Mutations in a minibinder against FliW

The target was the bacterial flagellar assembly factor FliW.

Target sequence: MEVQTSRFGTVQIEDDRVLVFPKGLLGFQQSTRYCLLRPNDDACFYWLQSLDDPDLAFVITDPHVFVPDYQVPVRSEQMEDLRLERLEDAQVFVIVNKVGEALTGNLQGPLVVNTIAKVGEQFVLAEKRWTTRHELMRLGEAARASA

Starting binder sequence: MRRIAVDIDEDSENYKRVLERLSRRLRRRLARSRGRSSSEERIARELLSRPGSMSKRALELFLILMFFFLSDFF

Modelled complex:
């Protein structure tokens, strides 16, 4: 299928790569269908592109790459909503923003995706140590190091 | 991750379209900068100075930077 994106143009995906967020994301509840674009198999940052709005996309990452002790408690109601049979079928992401030269992660509002059923939900964590603008890395340093 | 991700690899038509479009947009933005330089523009110029043979990590960072530099989403 073809996906229209304002930033990347038209992108071709397989139909089984569509992720559904039935409740949408915070502030974007109207957009429920997404695809996850990975620049290569070694990448740790991905694009969550809306199929419903070509202008809507997020940069996301696996927070454990940067915060090894990060944990997302999943209650039984949340397991049911996600149709999760096992926790190991879930993949956690956080939305990444740019503040100056820093990439930050919203550790308070993770996305939890059932990789089998292709259903996701954005959680809001109660633990106070998880912030919305946790520094993950600085772009200038990373660019020089990748040379 | 394989079950849910769409790879944009070097040889795919998706990759060629994405990279070409982003490079064009970036060059237009940089042409307007005329001696003014934001941190975004400086990093973008540095990454663009590595054509074709860019490492996978450098390319990933370039695409991330272009996403934010060309985004009015945030």
């Amino acid at each position: 299928m073809e996906v229209q994106t304002s930033r990347f143009g038209t992108v071709q995906i397989e139909d089984d790569r569509v992720l559904v967020f039935p409740k949408g994301l915070l502030g974007f509840q109207q957009s429920t269908r997404y695809c996850l674009l990975r620049p290569n198999d070694d990448a740790c940052f991905y694009w969550l592109q809306s199929l419903d709005d070509p202008d809507l996309a997020f940069v996301i990452t696996d927070p454990h790459v940067f915060v090894p002790d990060y944990q997302v408690p999943v209650r039984s109601e949340q397991m049911e909503d996600l149709r999760l049979e096992r926790l190991e079928d879930a993949q956690v992401f956080v939305i990444v923003n740019k503040v100056g030269e820093a990439l930050t992660g919203n550790l308070q509002g993770p996305l939890v995706v059932n990789t089998i059923a292709k259903v996701g939900e954005q959680f809001v964590l109660a633990e106070k140590r998880w912030t919305t603008r946790h520094e993950l890395m600085r772009l200038g340093e990373a660019a020089r190091a990748s040379a | 991750m394989r079950r849910i991700a769409v790879d944009i690899d070097e040889d795919s038509e998706n990759y060629k379209r994405v990279l070409e479009r982003l490079s064009r947009r970036l060059r237009r933005r940089l042409a307007r900068s005329r001696g003014r330089s934001s941190s975004e523009e400086r990093i973008a110029r540095e990454l663009l100075s590595r054509p074709g043979s860019m490492s996978k990590r450098a390319l990933e960072l370039f695409l991330i930077l272009m996403f934010f530099f060309l985004s009015d989403f945030f």

All structures and binding effects described here were computed, and none was measured.

With L63E, predicted binding deteriorated relative to the starting design. L63, in the binder's third helix, had rested against the target's P39 and W47. The glutamate variant could not be placed reliably, but burying a charge against those nonpolar rings would probably be costly.

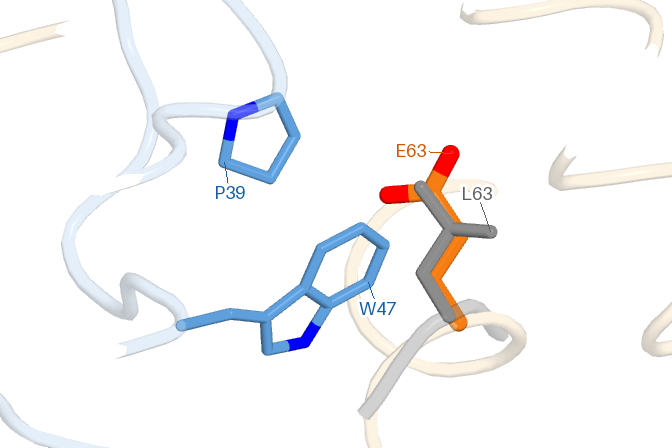
L63E beside the target's P39 and W47, with the old side chain in gray, the new one in orange and target residues in blue. Dashes in these pictures mark polar contacts in a single prediction; only those that persist from model to model count as bonds in the text.

I8L gave no change in predicted binding and was not kept. In the binder's extended N-terminal segment, I8 lay against the target's L37, R38 and P39. Leucine preserved the backbone hydrogen bonding with R38 and traded L37 and P39 for W47, apparently an even exchange of hydrophobic contacts.

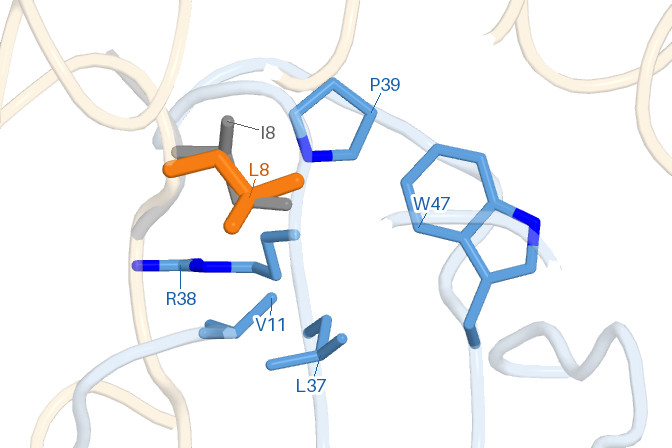
I8L with the target's V11, L37, R38, P39 and W47.

The variant combining V6I and F74M was predicted to preserve affinity, and neither mutation was retained. Like valine, I6 touched the target's I13, R17 and L37 and paired its backbone with L36 and R38. The binder's C-terminal residue, 74, made no consistent contact before or after.

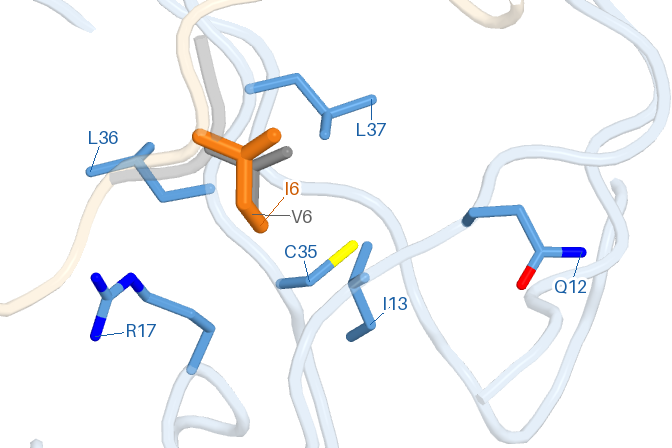
V6I among the target's Q12, I13, R17, C35, L36 and L37.

In modelled binding, the R3N variant was essentially unchanged, so R3 stayed. Asparagine kept the backbone hydrogen bonds to the target's R17 and K118, and replaced a contact with I116 by a hydrogen bond to the T115 backbone. The main chain seemed to matter more here than the side chain.

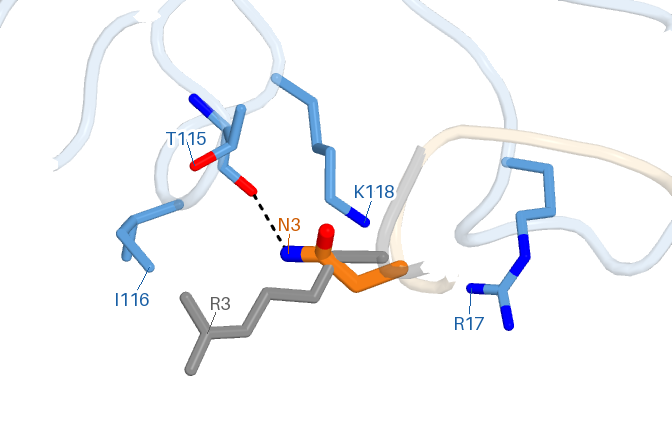
R3N with the target's R17, T115, I116 and K118.

For F67P, predicted binding fell below that of the starting design. In the third helix, F67 had sat among the target's R7, W47, A57, F58 and V59. No trustworthy pose emerged for the variant. Proline removes the aromatic ring and cannot donate a helical hydrogen bond, and either could have hurt.

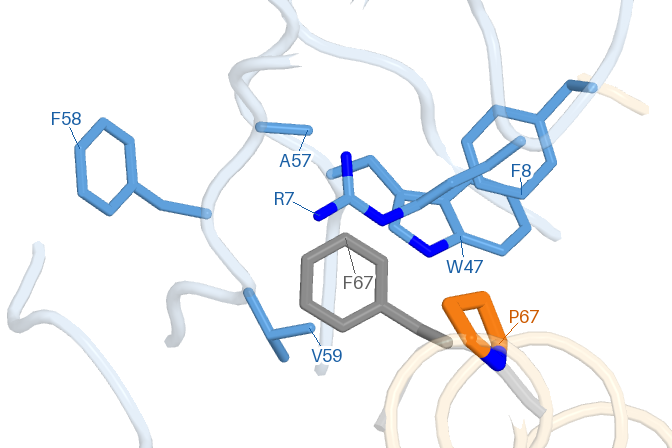
F67P with the target's R7, F8, W47, A57, F58 and V59.

A5E made a worse binder in the prediction. The binder's A5 had fitted against the target's L36 and R38, with its backbone bonded to R17. The nearby arginines might seem to invite glutamate, but its size may have disturbed this close fit. The pose was too uncertain to tell.

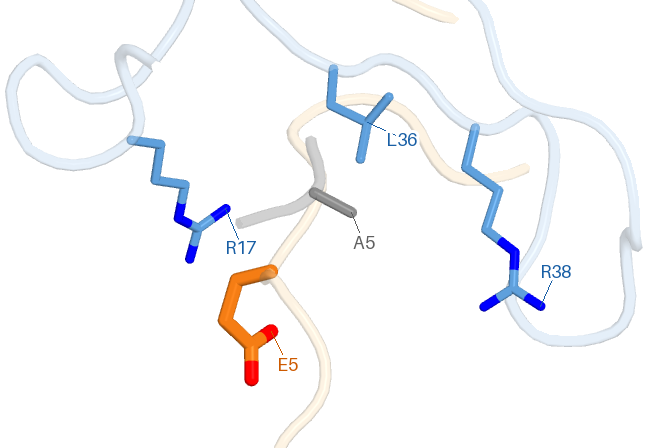
A5E beside the target's R17, L36 and R38.

The variant with L65F and F73V was computed to be affinity-preserving and was set aside. In the third helix, L65 had only grazed the target's L139, as F73 had grazed R7 and A57. Neither replacement made a lasting contact, consistent with both positions being peripheral.

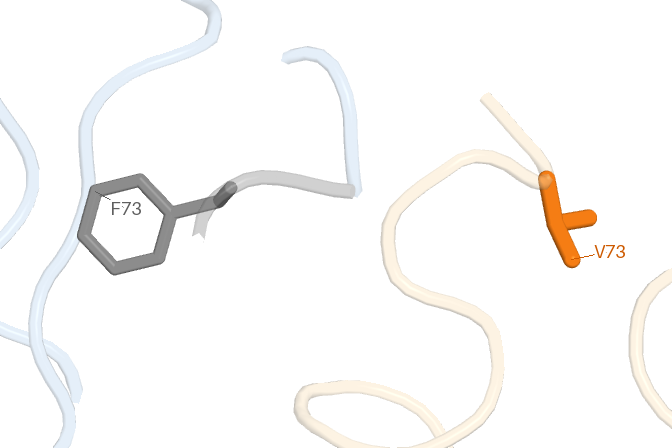
F73V, with the old binder superimposed on the new pose and no target residue near enough to draw.

As for R2H, predicted binding was unchanged, and the starting design remained the current lead. Near the binder's N-terminus, R2 had brushed the target's R17, whereas H2 formed a backbone hydrogen bond to it. That addition brought no clear benefit.

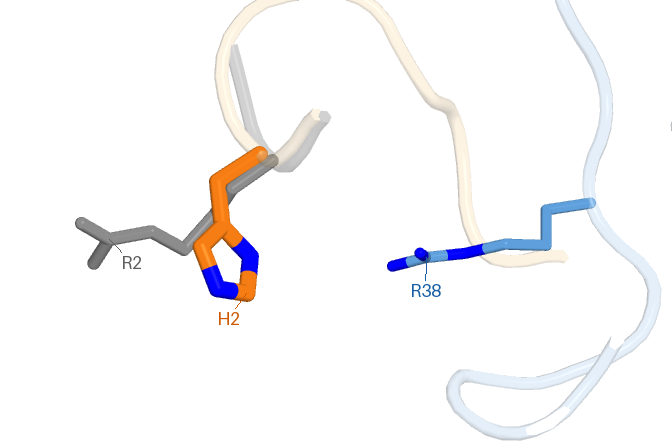
R2H with the target's R38.

With L22N, predicted binding improved greatly, and this variant became the current lead. L22, in the first helix, had leaned on the target's F8. Asparagine instead hydrogen-bonded to the backbone of S6 in the same target loop. The binder's I8 and Y15 now met F8, and I8 also reached V11, although A5 lost its contacts with the target's R17 and R38, and F68 its contact with V59. The amide probably secured the loop while other side chains took over covering its phenylalanine.

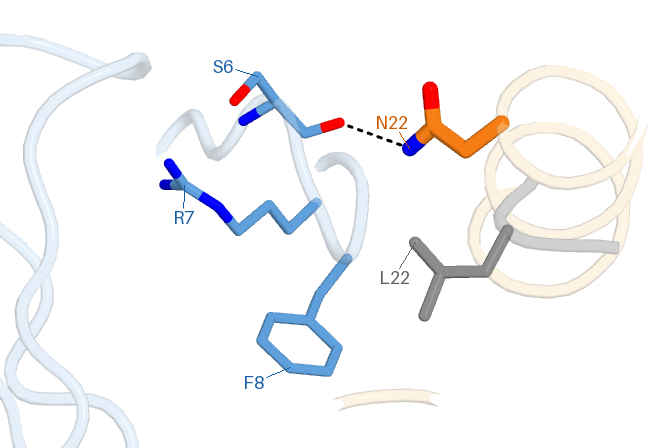
L22N against the target's S6, R7 and F8.

D7T gave a better predicted binder and joined L22N in the current lead. In the N-terminal segment, D7 had formed a salt bridge with the target's R38. Threonine lay against R38 and N40 and hydrogen-bonded to D41, while the binder's K56 lost its salt bridge to D41. A neutral hydroxyl may suit this acidic target loop better than another carboxylate, and β-branching favors an extended backbone.

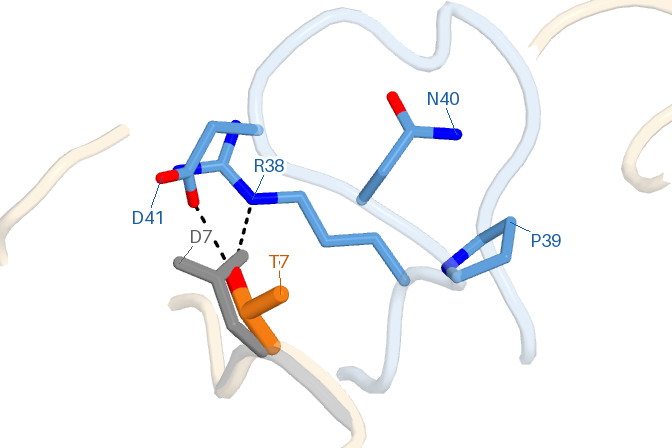
D7T with the target's R38, P39, N40 and D41.

V6I, now alone and in the current lead, was predicted to lower affinity. Its own target partners were the same as valine's, but the binder's R3 lost its backbone bond to the target's R17 while A5 gained one, and I8 came away from P39. The extra bulk may have shifted the segment, though the contacts do not settle why the mutation was tolerated earlier alongside F74M.

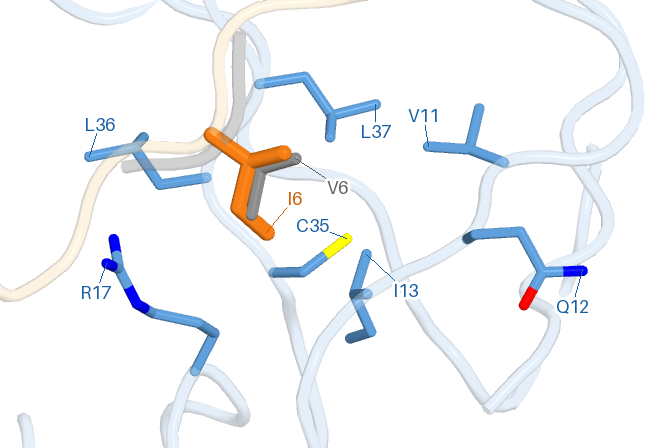
V6I with the target's V11, Q12, I13, R17, C35, L36 and L37.

The variant carrying K56Y and F67D, both in the third helix, was severely impaired in modelled binding. Y56 still touched the target's N40 but could not keep lysine's salt bridge with D42. D67 gained a salt bridge with the target's R7 and a hydrogen bond to W47, while giving up A57, F58 and V59. Putting a charge in that largely nonpolar site may have cost more than the new bonds returned, but the two mutations cannot be separated.

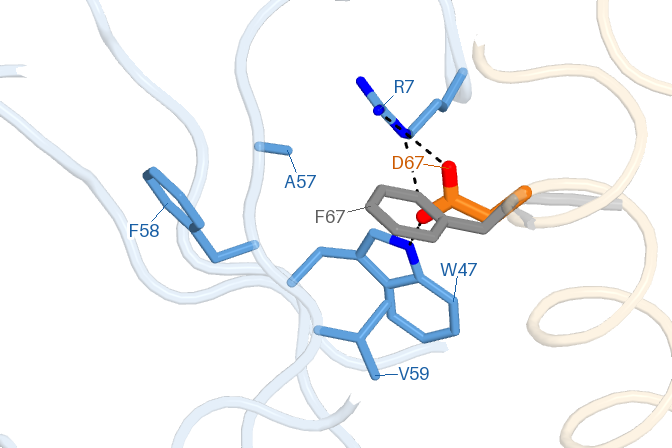
F67D among the target's R7, W47, A57, F58 and V59.

For I4R with A58G, predicted binding deteriorated sharply, and no dependable pose was obtained. The binder's I4 had nestled among the target's L19, L36, Q91, F93, T115 and K118, a largely hydrophobic pocket unlikely to welcome arginine. A58 scarcely reached the target's S146, but glycine could have loosened the third helix, so either change may have contributed.

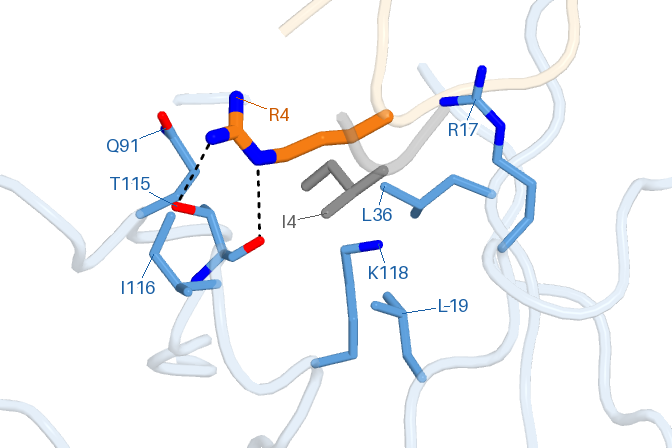
I4R with the target's R17, L19, L36, Q91, T115, I116 and K118.

Y15I with R57Q made a far worse predicted binder. In the first helix, isoleucine lost the contact that Y15 had made with the target's F8. In the third, glutamine only skimmed the target's S146, where R57 had rested. Losing aromatic cover on F8 would fit the L22N result, although this pair did not isolate it.

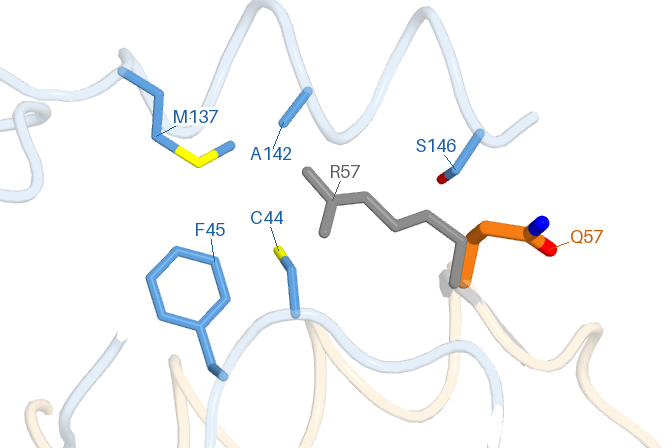
R57Q with the target's C44, F45, M137, A142 and S146.

Variant L63Y was predicted to reduce affinity greatly. Tyrosine kept leucine's contacts with the target's P39 and W47 and also reached F8, but the binder's Y15 lost F8 and V18 lost the target's R7. The larger ring probably crowded the first helix's hold on that loop. Together with L63E, this suggested a site selective for both size and nonpolar character.

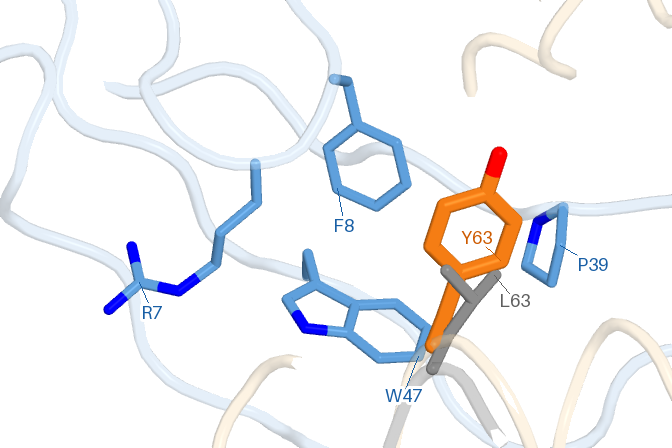
L63Y with the target's R7, F8, P39 and W47.

In computed binding, the variant with I8D and E60I was badly impaired, and its placement was uncertain. The binder's I8 had sat among the target's F8, V11, L37 and P39. E60, in the third helix, had touched A43 and F45 and hydrogen-bonded to the target backbone at C44 and F45. One mutation thus charged a hydrophobic position and the other removed a hydrogen-bond acceptor, and either could explain the loss.

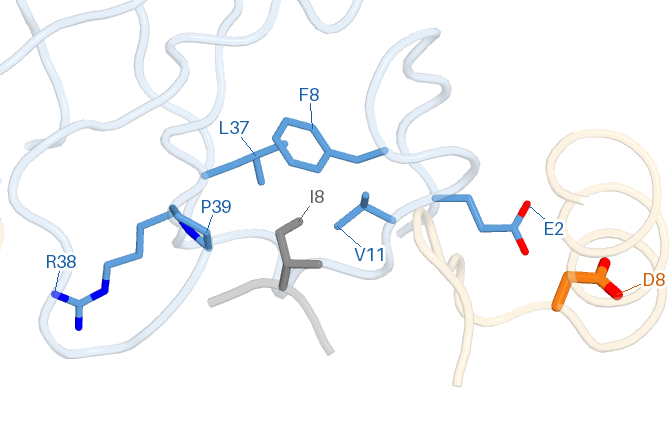
I8D, with the variant superimposed on the earlier design's pose, beside the target's E2, F8, V11, L37, R38 and P39.

With F68I and F74M, predicted binding fell far below the current lead's. In the third helix, F68 had contacted the target's N97 and K98, and isoleucine kept only K98. M74 reached the target's F28 and F58, while the binder's F67 lost A57 and F58. F74M had appeared in a neutral variant before, which casts suspicion on F68I, but the background differed and methionine now made contacts of its own.

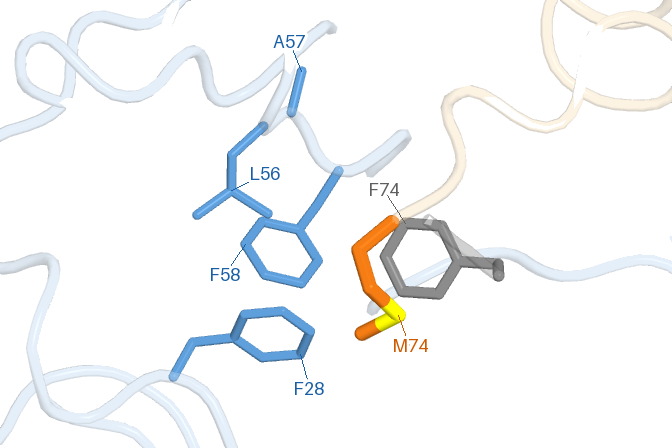
F74M, with the old binder superimposed on the new pose, beside the target's F28, L56, A57 and F58.

S39R with F67H gave a better predicted binder, and both were carried forward. In the second helix, S39 had hydrogen-bonded to the target's E101. Arginine lay against that glutamate, though also near the like charge of R144. H67 hydrogen-bonded to the target's R7 and W47 and kept V59 while losing A57 and F58, and the binder's F68 regained V59. Histidine may suit this site by offering polar bonds on a ring that need not be charged, but neither mutation was tested alone.

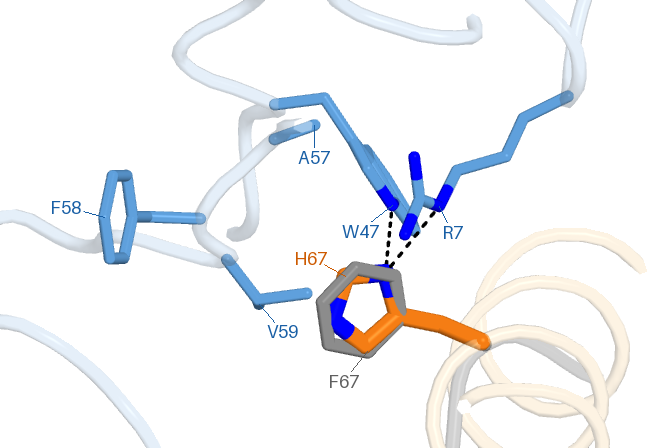
F67H with the target's R7, W47, A57, F58 and V59.

The best design overall carried D7T, L22N, S39R and F67H. It was predicted to bind far better than the start, with a confidently modelled interface.

Final binder sequence: MRRIAVTIDEDSENYKRVLERNSRRLRRRLARSRGRSSREERIARELLSRPGSMSKRALELFLILMHFFLSDFF

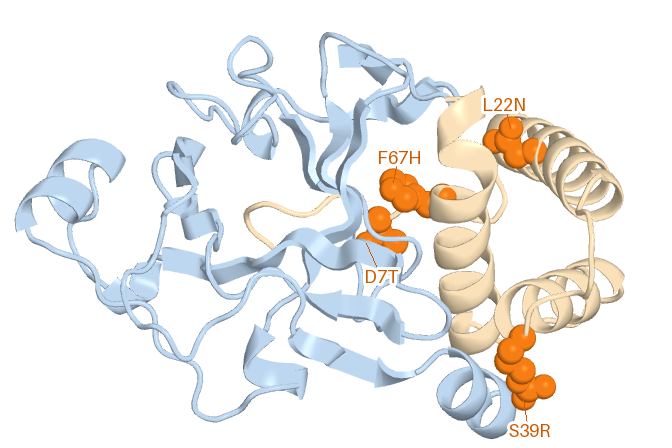
The whole final complex, with the target in pale blue, the binder in pale orange and side chains that differ from the start as orange spheres.

Against FliW, the predictions favor an extended binder segment whose backbone pairs with the target's L36 and R38. It does best with hydrophobic residues at 4 and 8, small ones such as alanine at 5 and valine at 6, and threonine at 7 facing the target's D41. The first helix benefits from asparagine at 22, bonded to the target's S6 backbone, and probably from tyrosine at 15 against F8.

In the third helix, the predictions favor leucine at 63, against the target's P39 and W47, and a ring at 67, where histidine was preferred in combination with R39. Binder residues K56, R57, E60 and F68 look worth keeping, though each was changed only in a pair, while positions 2, 3, 65 and 73 tolerated the substitutions tried. The changes to avoid are charge at 4, 5, 8 or 63, extra bulk at 63, and proline or probably aspartate at 67.